Antibody Fv design against a SiaC family protein

A loop tyrosine, offering both an aromatic ring and a hydroxyl, marks the binding site on the target, a SiaC family regulatory phosphoprotein domain-containing protein from Bacteroidota. The starting Fv gathers CDR-H2 around it, while CDR-H3 and VL meet the neighbouring helices.

Target sequence: MESLLIQNTEDTPQIDFDLGTGIFSISGRSLPENAIEFYMPILEWIEKVLSETSDKTFVFEIKLEYFNTASSKQLAKMLLMIEKYNDLHNITIRWCYEKEDNDMLVSGNQYSKFLKLKFEFLEY

Starting design: VH: QVQLKQSGPGLVQPSQSLSITCTVSGFSLTDYPIHWVRQSPGKGLEWLGLIERRGYTLYSPAFISRLSISEDNSKSQVFFKMNSLQADDTAIYFCARQINNIFDYAMDYWGQGTSVTVSS VL: DIVMTQSQKFMSTTVGDRVSITCKASQNVENYLAWYQQKPGQSPKLLIYSASTRHTGVPDRFTGSGSGTDFTLTISNMQSEDLADYFCQQLYDDLHYTFGGGTKLEIK

Structure prediction before any mutation:
């Protein structure tokens, strides 16, 4: 397995999934024209790593300035898929939000209430 | 308590513009996207577009060239404008609120509809 | 565009009956399927979302089922107030949230 790096654009996030550190980062803005197509290879990569390994420590760092409604659906699918492997690994979801960005904090709390994953909220 | 009230003209001349205001109450536009849908006897229900928080919009490709959706959150209003109307744009136009569910886009509350006739 | 087909445009029924309305998608839409009820002169009312989840306040006699391409709305113990048009909608394709053509329930 190789690490996954997708460069950001103005409207799509950077994907920096580093197998060496176990820190899988999504950052920037998520407004893709086709959210399903953008996120499909990312979801496939995550499932392959999580299904083919065990007893690893992974941190999924979500540092999004904004994500649109279509991206919200894909993030939910991603987190639900990660939850399937929660008993095989030590997984933490690091949800990052800017000070005074109440919308982003509320969004993270909504995901954490529906999922059986460890959430860590980080103000920046 | 949740309510979407629509206003706008019911009769429009060909090639004119249609403007509809959707005034919402019982919720904040910062929390719920607002969709626009029309209904005609010949084409049934057609999704036109939406506006979500921070004013971001998404338009059906069939309407993108002549459709504009905007909002004034301080007045709890969403504005729909469609240009260059023709006879086959005769329909009932609805605004509708997206359900507050991170897994779905269904529309739980709808405005009363604005019946628009484009005279020929 | 994903085409949503409701093959029965009209269905005749009797109060107390069990009625099943079908909806077929031209391609896989997973569970991103909603059902709406519309009575004459009224706006659509959400019944079911995510293929099988009943919206708040919708009576238990309304049941959604299916996934992928084949979906069914079932009304058990049909009531007179259930005489309406019923529409499915796919919410999978973010650019084209297409609706079915509708199924009108009528008294036999």
């Amino acid at each position: 397995m190789e690490s996954l790096l997708i460069q950001n654009t103005e409207d799509t996030p950077q994907i920096d999934f580093d197998l060496g550190t176990g820190i899988f980062s999504i950052s920037g803005r998520s407004l893709p024209e086709n959210a399903i197509e953008f996120y499909m290879p990312i979801l496939e990569w995550i499932e392959k790593v999580l299904s083919e390994t065990s007893d690893k420590t992974f941190v999924f760092e979500i540092k999004l300035e904004y994500f649109n409604t279509a991206s919200s659906k894909q993030l939910a699918k991603m987190l639900l898929m990660i939850e399937k492997y929660n008993d095989l690994h030590n997984i933490t979801i690091r949800w990052c939000y800017e000070k005074e960005d109440n919308d982003m904090l509320v969004s993270g709390n909504q995901y954490s209430k529906f999922l059986k994953l460890k959430f860590e909220f980080l103000e920046y | 308590q949740v309510q979407l009230k629509q206003s706008g003209p019911g009769l429009v001349q060909p090639s004119q513009s249609l403007s509809i205001t959707c005034t919402v109450s019982g919720f904040s536009l910062t929390d719920y996207p607002i969709h626009w849908v029309r209904q005609s006897p010949g084409k049934g229900l057609e999704w036109l577009g939406l506006i979500e928080r921070r004013g971001y919009t998404l338009y059906s490709p069939a309407f993108i060239s002549r459709l504009s959706i905007s909002e004034d959150n301080s007045k709890s209003q969403v504005f729909f404008k469609m240009n260059s109307l023709q006879a086959d744009d005769t329909a009932i136009y609805f605004c509708a609120r997206q359900i507050n569910n991170i897994f779905d886009y269904a529309m739980d509350y709808w405005g009363q509809g604005t019946s628009v006739t484009v005279s020929s | 565009d994903i085409v949503m087909t409701q093959s029965q445009k009209f269905m005749s029924t009797t109060v107390g009956d069990r009625v099943s309305i079908t909806c077929k998608a031209s391609q896989n839409v997973e569970n991103y399927l909603a059902w709406y009820q519309q009575k004459p002169g009224q706006s659509p009312k959400l019944l079911i979302y995510s293929a099988s989840t009943r919206h708040t306040g919708v009576p238990d006699r309304f049941t959604g089922s299916g996934s992928g391409t084949d979906f069914t709305l079932t009304i058990s113990n049909m009531q007179s107030e259930d005489l309406a048009d019923y529409f499915c909608q796919q919410l999978y394709d973010d650019l084209h949230y297409t609706f079915g053509g509708g199924t009108k329930l009528e008294i036999k």

All structures and changes in binding are computed predictions, with no measurement to confirm them. Numbering is sequential along each chain. Binder residues carry VH or VL, and unprefixed residues are the target's.

Trial 1. VH D31S and VH I102V are made together. VH Asp31 in CDR-H1 sits near the like-charged Asp103, and VH Ile102 in CDR-H3 rests against Gln110 and Tyr111. The modelled interaction gets much stronger, and this design becomes the parent. VH Ser31 hydrogen-bonds to Asp103, while VH Val102 keeps the old packing, adds Ser107 and makes backbone hydrogen bonds to Ser72 and Gln110. VH Gln98 also bonds to Thr69 and the VH Asn100 backbone to Gln110, though VH Phe103 leaves Leu80. Relief of repulsion and a better-seated loop may both contribute, but this trial cannot separate them.

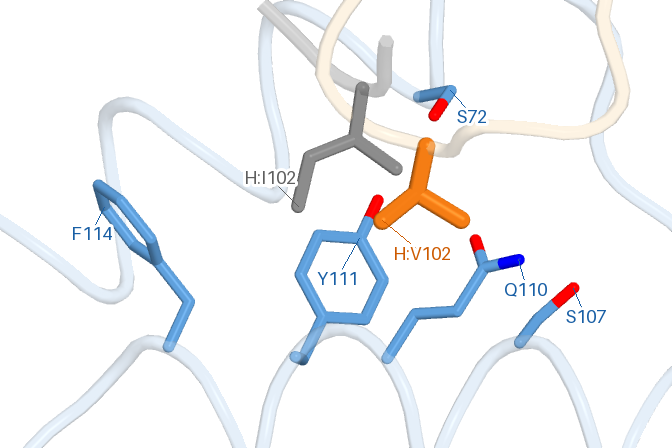
VH I102V, with the old side chain gray, the new one orange, and target residues Ser72, Ser107, Gln110, Tyr111 and Phe114 blue. In every panel, a dashed line is a polar contact in that particular model; the text goes by what most predictions agree on, which may be fewer bonds.

Trial 2. VL Y32W enlarges a CDR-L1 ring that lies against Lys73. The replacement is predicted to impair binding, so the parent stays. The tryptophan still touches Lys73. Elsewhere, contacts with Thr69 and Ile36 appear and VH Arg54 loses its packing with Tyr66. The bulkier ring may shift the fit, but these mixed changes give no clear explanation.

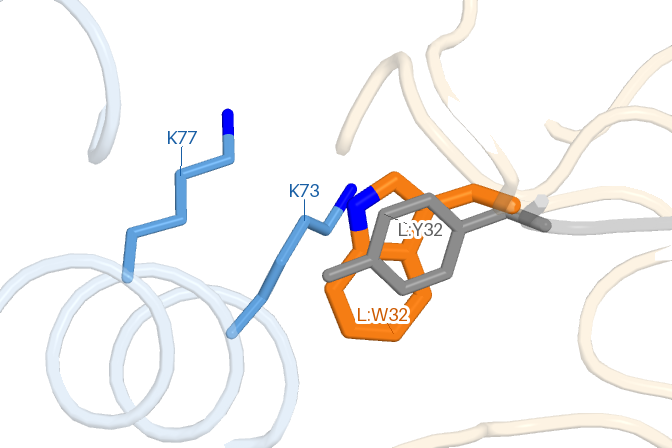
VL Y32W beside the target's Lys73 and Lys77.

Trial 3. VH R54W replaces a CDR-H2 arginine that leans on Tyr66 and forms a salt bridge with Asp101. The modelled interaction gets weaker, and the arginine is retained. Tryptophan preserves the Tyr66 contact but has no charge to offer Asp101, which probably accounts for the loss.

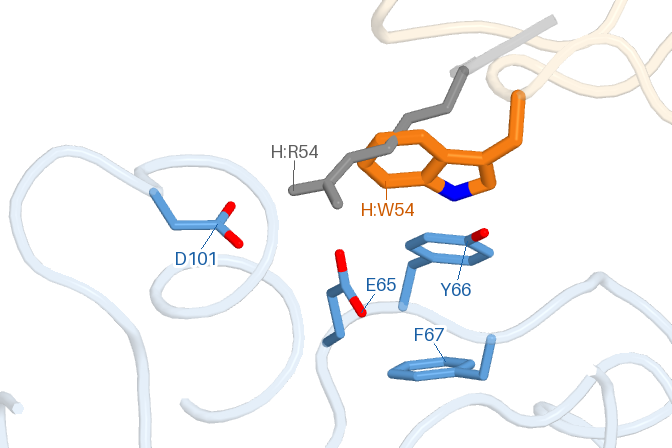
VH R54W with target residues Glu65, Tyr66, Phe67 and Asp101.

Trial 4. VH E52D is paired with VH N100D. In CDR-H2, VH Glu52 touches Asn68 and hydrogen-bonds to Tyr66 and to both the side chain and backbone of Thr69. In CDR-H3, the VH Asn100 backbone bonds to Gln110. The pair is predicted to impair binding severely and is dropped. No reliable bound structure emerges. The shorter acid may fall short of its partners, although the added CDR-H3 charge could also matter.

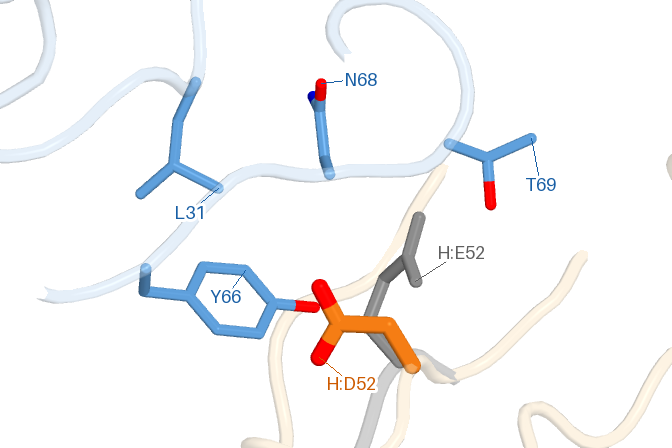
VH E52D laid onto the parent's pose, with the target's Leu31, Tyr66, Asn68 and Thr69.

Trial 5. VH E52A, made alone, trims the same glutamate facing Tyr66, Asn68 and Thr69 to a methyl group. The modelled interaction gets much weaker, leaving the parent in place. Again the Fv cannot be positioned with confidence. Alanine's side chain makes no hydrogen bonds, which suggests that the glutamate's polar network anchors the complex.

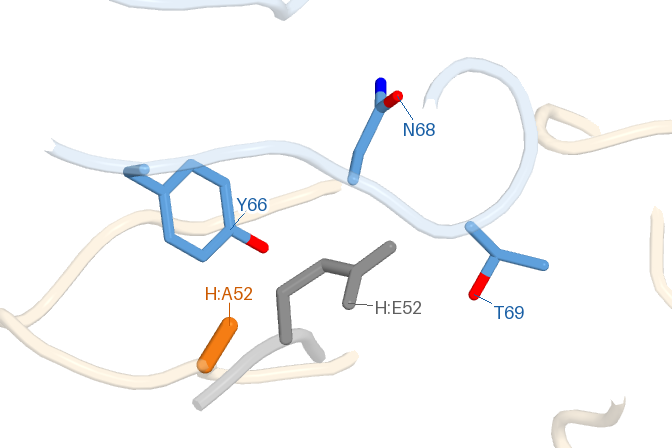
VH E52A near target residues Tyr66, Asn68 and Thr69.

Trial 6. VL L95R puts a positive charge in CDR-L3, where the leucine has no persistent contact with the target. This is predicted to improve binding and is carried forward. The arginine has no stable partner either, so direct contacts do not explain the gain. Longer-range attraction to Glu33 is one possibility.

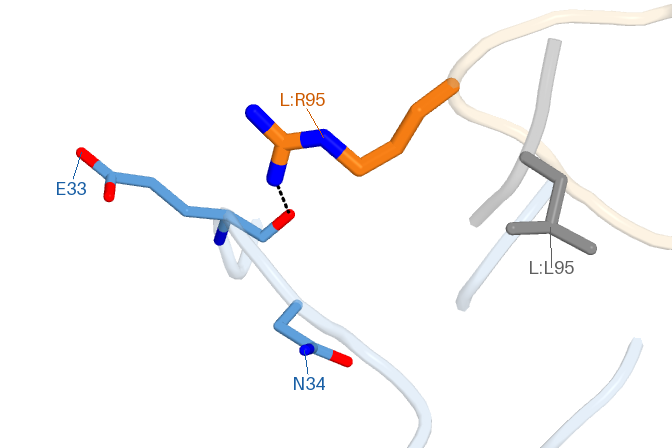
VL L95R, with the old binder laid onto the new pose beside the target's Glu33 and Asn34.

Trial 7. VH Y105P replaces a CDR-H3 tyrosine that contacts Thr69 and Lys73 and hydrogen-bonds to Ser72. The modelled interaction gets stronger, and proline joins the parent. It still meets Thr69 and Lys73. The tyrosine's hydrogen bond goes, but the VH Val102 backbone regains its bond to Ser72, VH Asn100 adds one to Gln110, and VL Tyr92 touches Ile36. Proline restricts backbone motion and may hold the loop in a suitable shape.

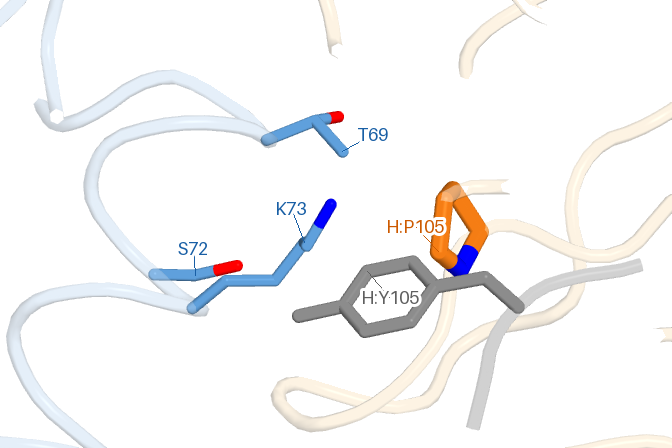
VH Y105P with target residues Thr69, Ser72 and Lys73.

Trial 8. VH V102I restores the starting residue where valine nestles against Ser107, Gln110 and Tyr111 and bonds through its backbone to Ser72 and Gln110. The reversal is predicted to impair binding greatly, so valine stays. Isoleucine makes the same contacts, but the VH Asn100 backbone loses its bond to Gln110. The extra carbon may disturb how the loop sits, and the result suggests that valine contributes to the gain in trial 1.

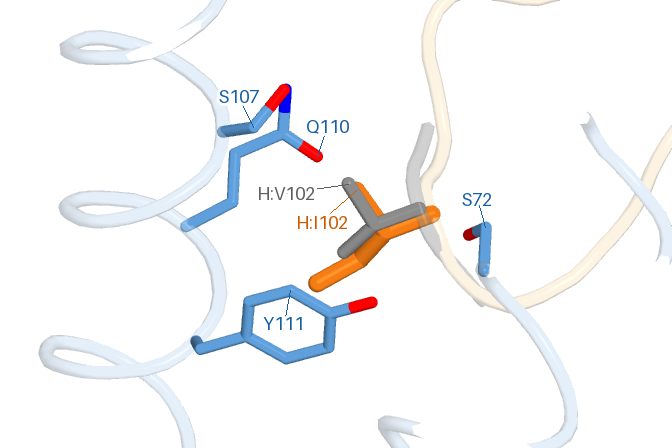
VH V102I among the target's Ser72, Ser107, Gln110 and Tyr111.

Trial 9. VH V102M puts a longer, unbranched chain in valine's place against Ser107, Gln110 and Tyr111. The modelled interaction gets weaker, and the parent is unchanged. Methionine additionally reaches Phe67, and VH Phe103 recovers Leu80, but the backbone bond from VH position 102 to Gln110 disappears. Both larger residues thus cost a backbone bond to Gln110, which may matter more than added packing.

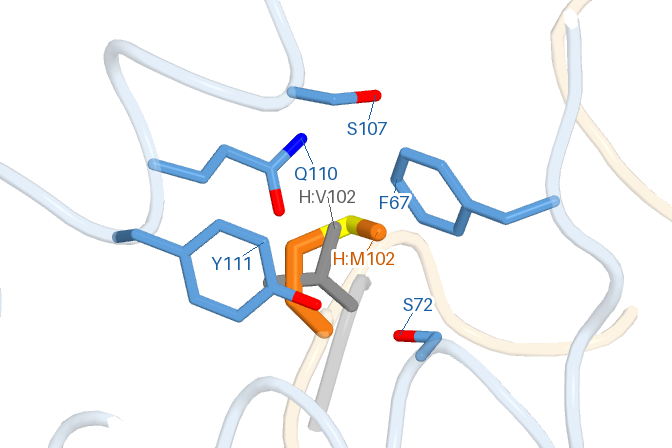
VH V102M with target residues Phe67, Ser72, Ser107, Gln110 and Tyr111.

Trial 10. VL D94N neutralizes a CDR-L3 aspartate that touches Ala70 and Lys73 and forms a salt bridge with the lysine. Predicted to impair binding sharply, the replacement is set aside. Asparagine keeps only the Ala70 contact. Because the two side chains are similar in size, the missing charge is the likely cause.

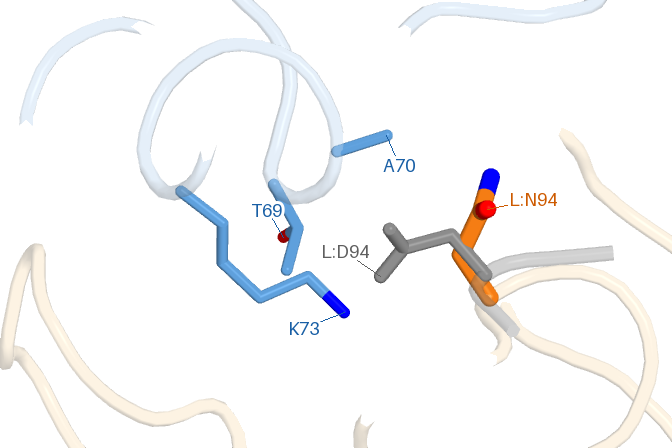
VL D94N beside the target's Thr69, Ala70 and Lys73.

Trial 11. VL E30Q comes with VL Y97Q. VL Glu30 in CDR-L1 forms a salt bridge with Lys77, while VL Tyr97 in CDR-L3 only grazes Thr69. The modelled interaction gets weaker, and neither replacement is kept. The glutamines find no lasting contacts, and VL Asp94 loses its packing against Lys73. The broken Lys77 bridge is a plausible cause, though it is not tested alone.

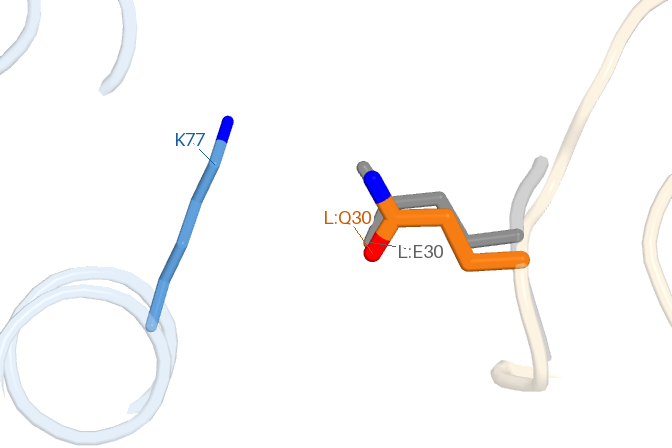
VL E30Q and the target's Lys77.

Trial 12. VH R53M and VH Q98E are combined. VH Arg53 in CDR-H2 lies against Tyr66, bonds to it through its own backbone, and also bonds to the Phe67 backbone. VH Gln98 in CDR-H3 hydrogen-bonds to Thr69. Together the replacements are predicted to impair binding heavily, and the parent stands. There is no trustworthy complex to inspect. Losing the arginine's hydrogen-bond donors could be responsible, as could placing another acid near VH Glu52.

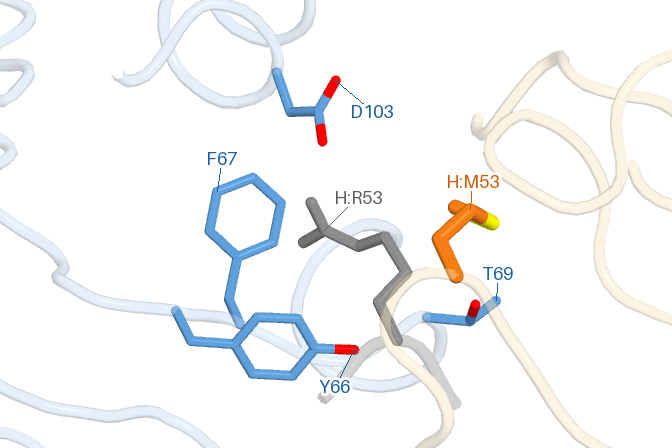
VH R53M with target residues Tyr66, Phe67, Thr69 and Asp103.

Trial 13. VH E52Q and VH Q98T both alter hydrogen-bond partners of Thr69, with the glutamate also engaging Tyr66 and Asn68. The modelled interaction gets far weaker, so both are discarded. VH Gln52 holds Asn68 and Thr69 but loses Tyr66, VH Thr98 makes no consistent contact, and the VH Val102 backbone releases Gln110. New links from VH Thr30 to Asp103 and VH Arg53 to Asp101 apparently do not compensate. The network seems sensitive to charge or reach, though each replacement's share is unknown.

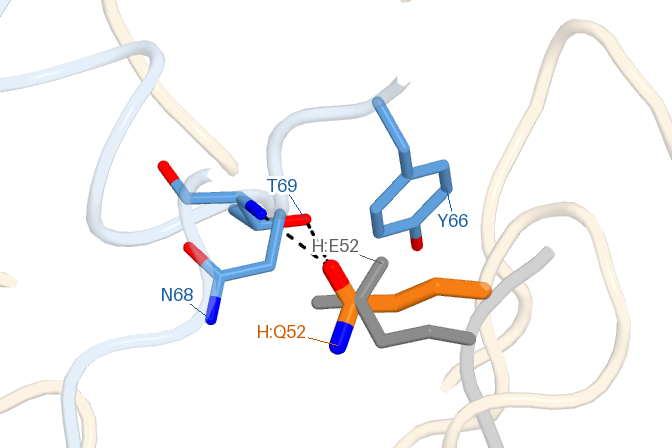
VH E52Q facing the target's Tyr66, Asn68 and Thr69.

Trial 14. VL Y92F and VL R95F both change CDR-L3. VL Tyr92 rests on Ile36 and bonds through its backbone to Lys73, while VL Arg95 just brushes Glu33 and Asn34. Predicted binding is essentially unchanged, and the parent is kept. VL Phe92 preserves the tyrosine's contacts, and VL Phe95 settles against Asn34. Unless opposing effects cancel, the hydroxyl looks dispensable, and packing at VL position 95 may substitute for whatever arginine provides.

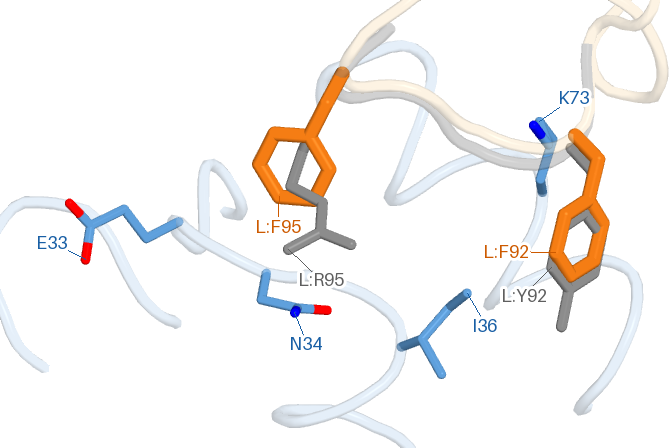
VL Y92F and VL R95F with target residues Glu33, Asn34, Ile36 and Lys73.

Trial 15. VL D94E lengthens the acid that touches Ala70 and pairs with Lys73. The modelled interaction gets much weaker, and aspartate remains. Glutamate keeps Ala70 but loses both the packing and the salt bridge with Lys73. Taken with trial 10, this suggests that the position needs a negative charge at aspartate's particular reach.

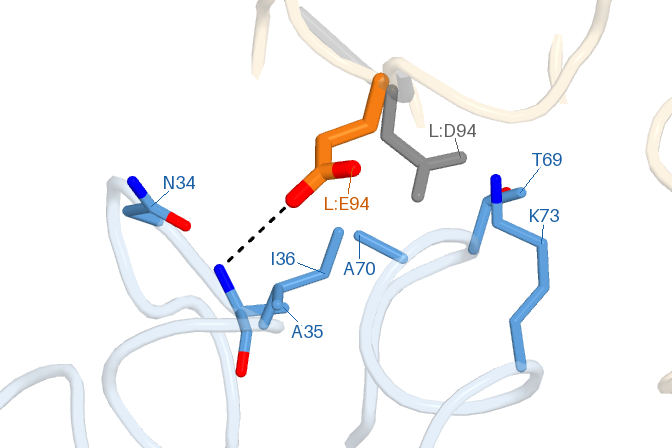
VL D94E with the target's Asn34, Ala35, Ile36, Thr69, Ala70 and Lys73.

The best design overall is the parent from trial 7, carrying VH D31S, VH I102V, VH Y105P and VL L95R. Its interface is modelled with confidence, and its predicted binding is much stronger than that of the start.

Final design: VH: QVQLKQSGPGLVQPSQSLSITCTVSGFSLTSYPIHWVRQSPGKGLEWLGLIERRGYTLYSPAFISRLSISEDNSKSQVFFKMNSLQADDTAIYFCARQINNVFDPAMDYWGQGTSVTVSS VL: DIVMTQSQKFMSTTVGDRVSITCKASQNVENYLAWYQQKPGQSPKLLIYSASTRHTGVPDRFTGSGSGTDFTLTISNMQSEDLADYFCQQLYDDRHYTFGGGTKLEIK

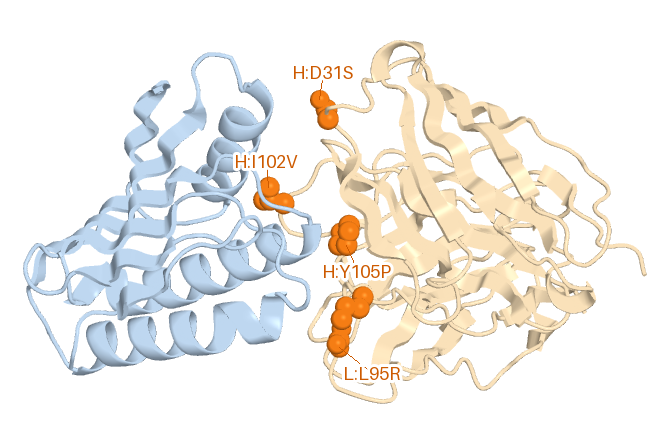
The whole final complex, with the target pale blue, the binder pale orange and the side chains that differ from the start as orange spheres.

The predictions favor a polar anchor around Tyr66 and Thr69, built on VH Glu52 and probably supported by VH Arg53 and VH Gln98. They also favor matched charges: VL Asp94 for Lys73, VH Arg54 for Asp101 and, less certainly, VL Glu30 for Lys77, with a neutral VH Ser31 beside Asp103. Against the helices, they prefer a compact valine at VH 102 and proline at VH 105. Arginine is preferred to leucine at VL 95, for unclear reasons. VH Tyr56 and VH Phe103 supply aromatic packing but are untested. The changes to avoid are extra bulk at VH 102 or VL 32, trading a salt bridge for an aromatic ring, and altering the length or charge of the acids at VH 52 and VL 94.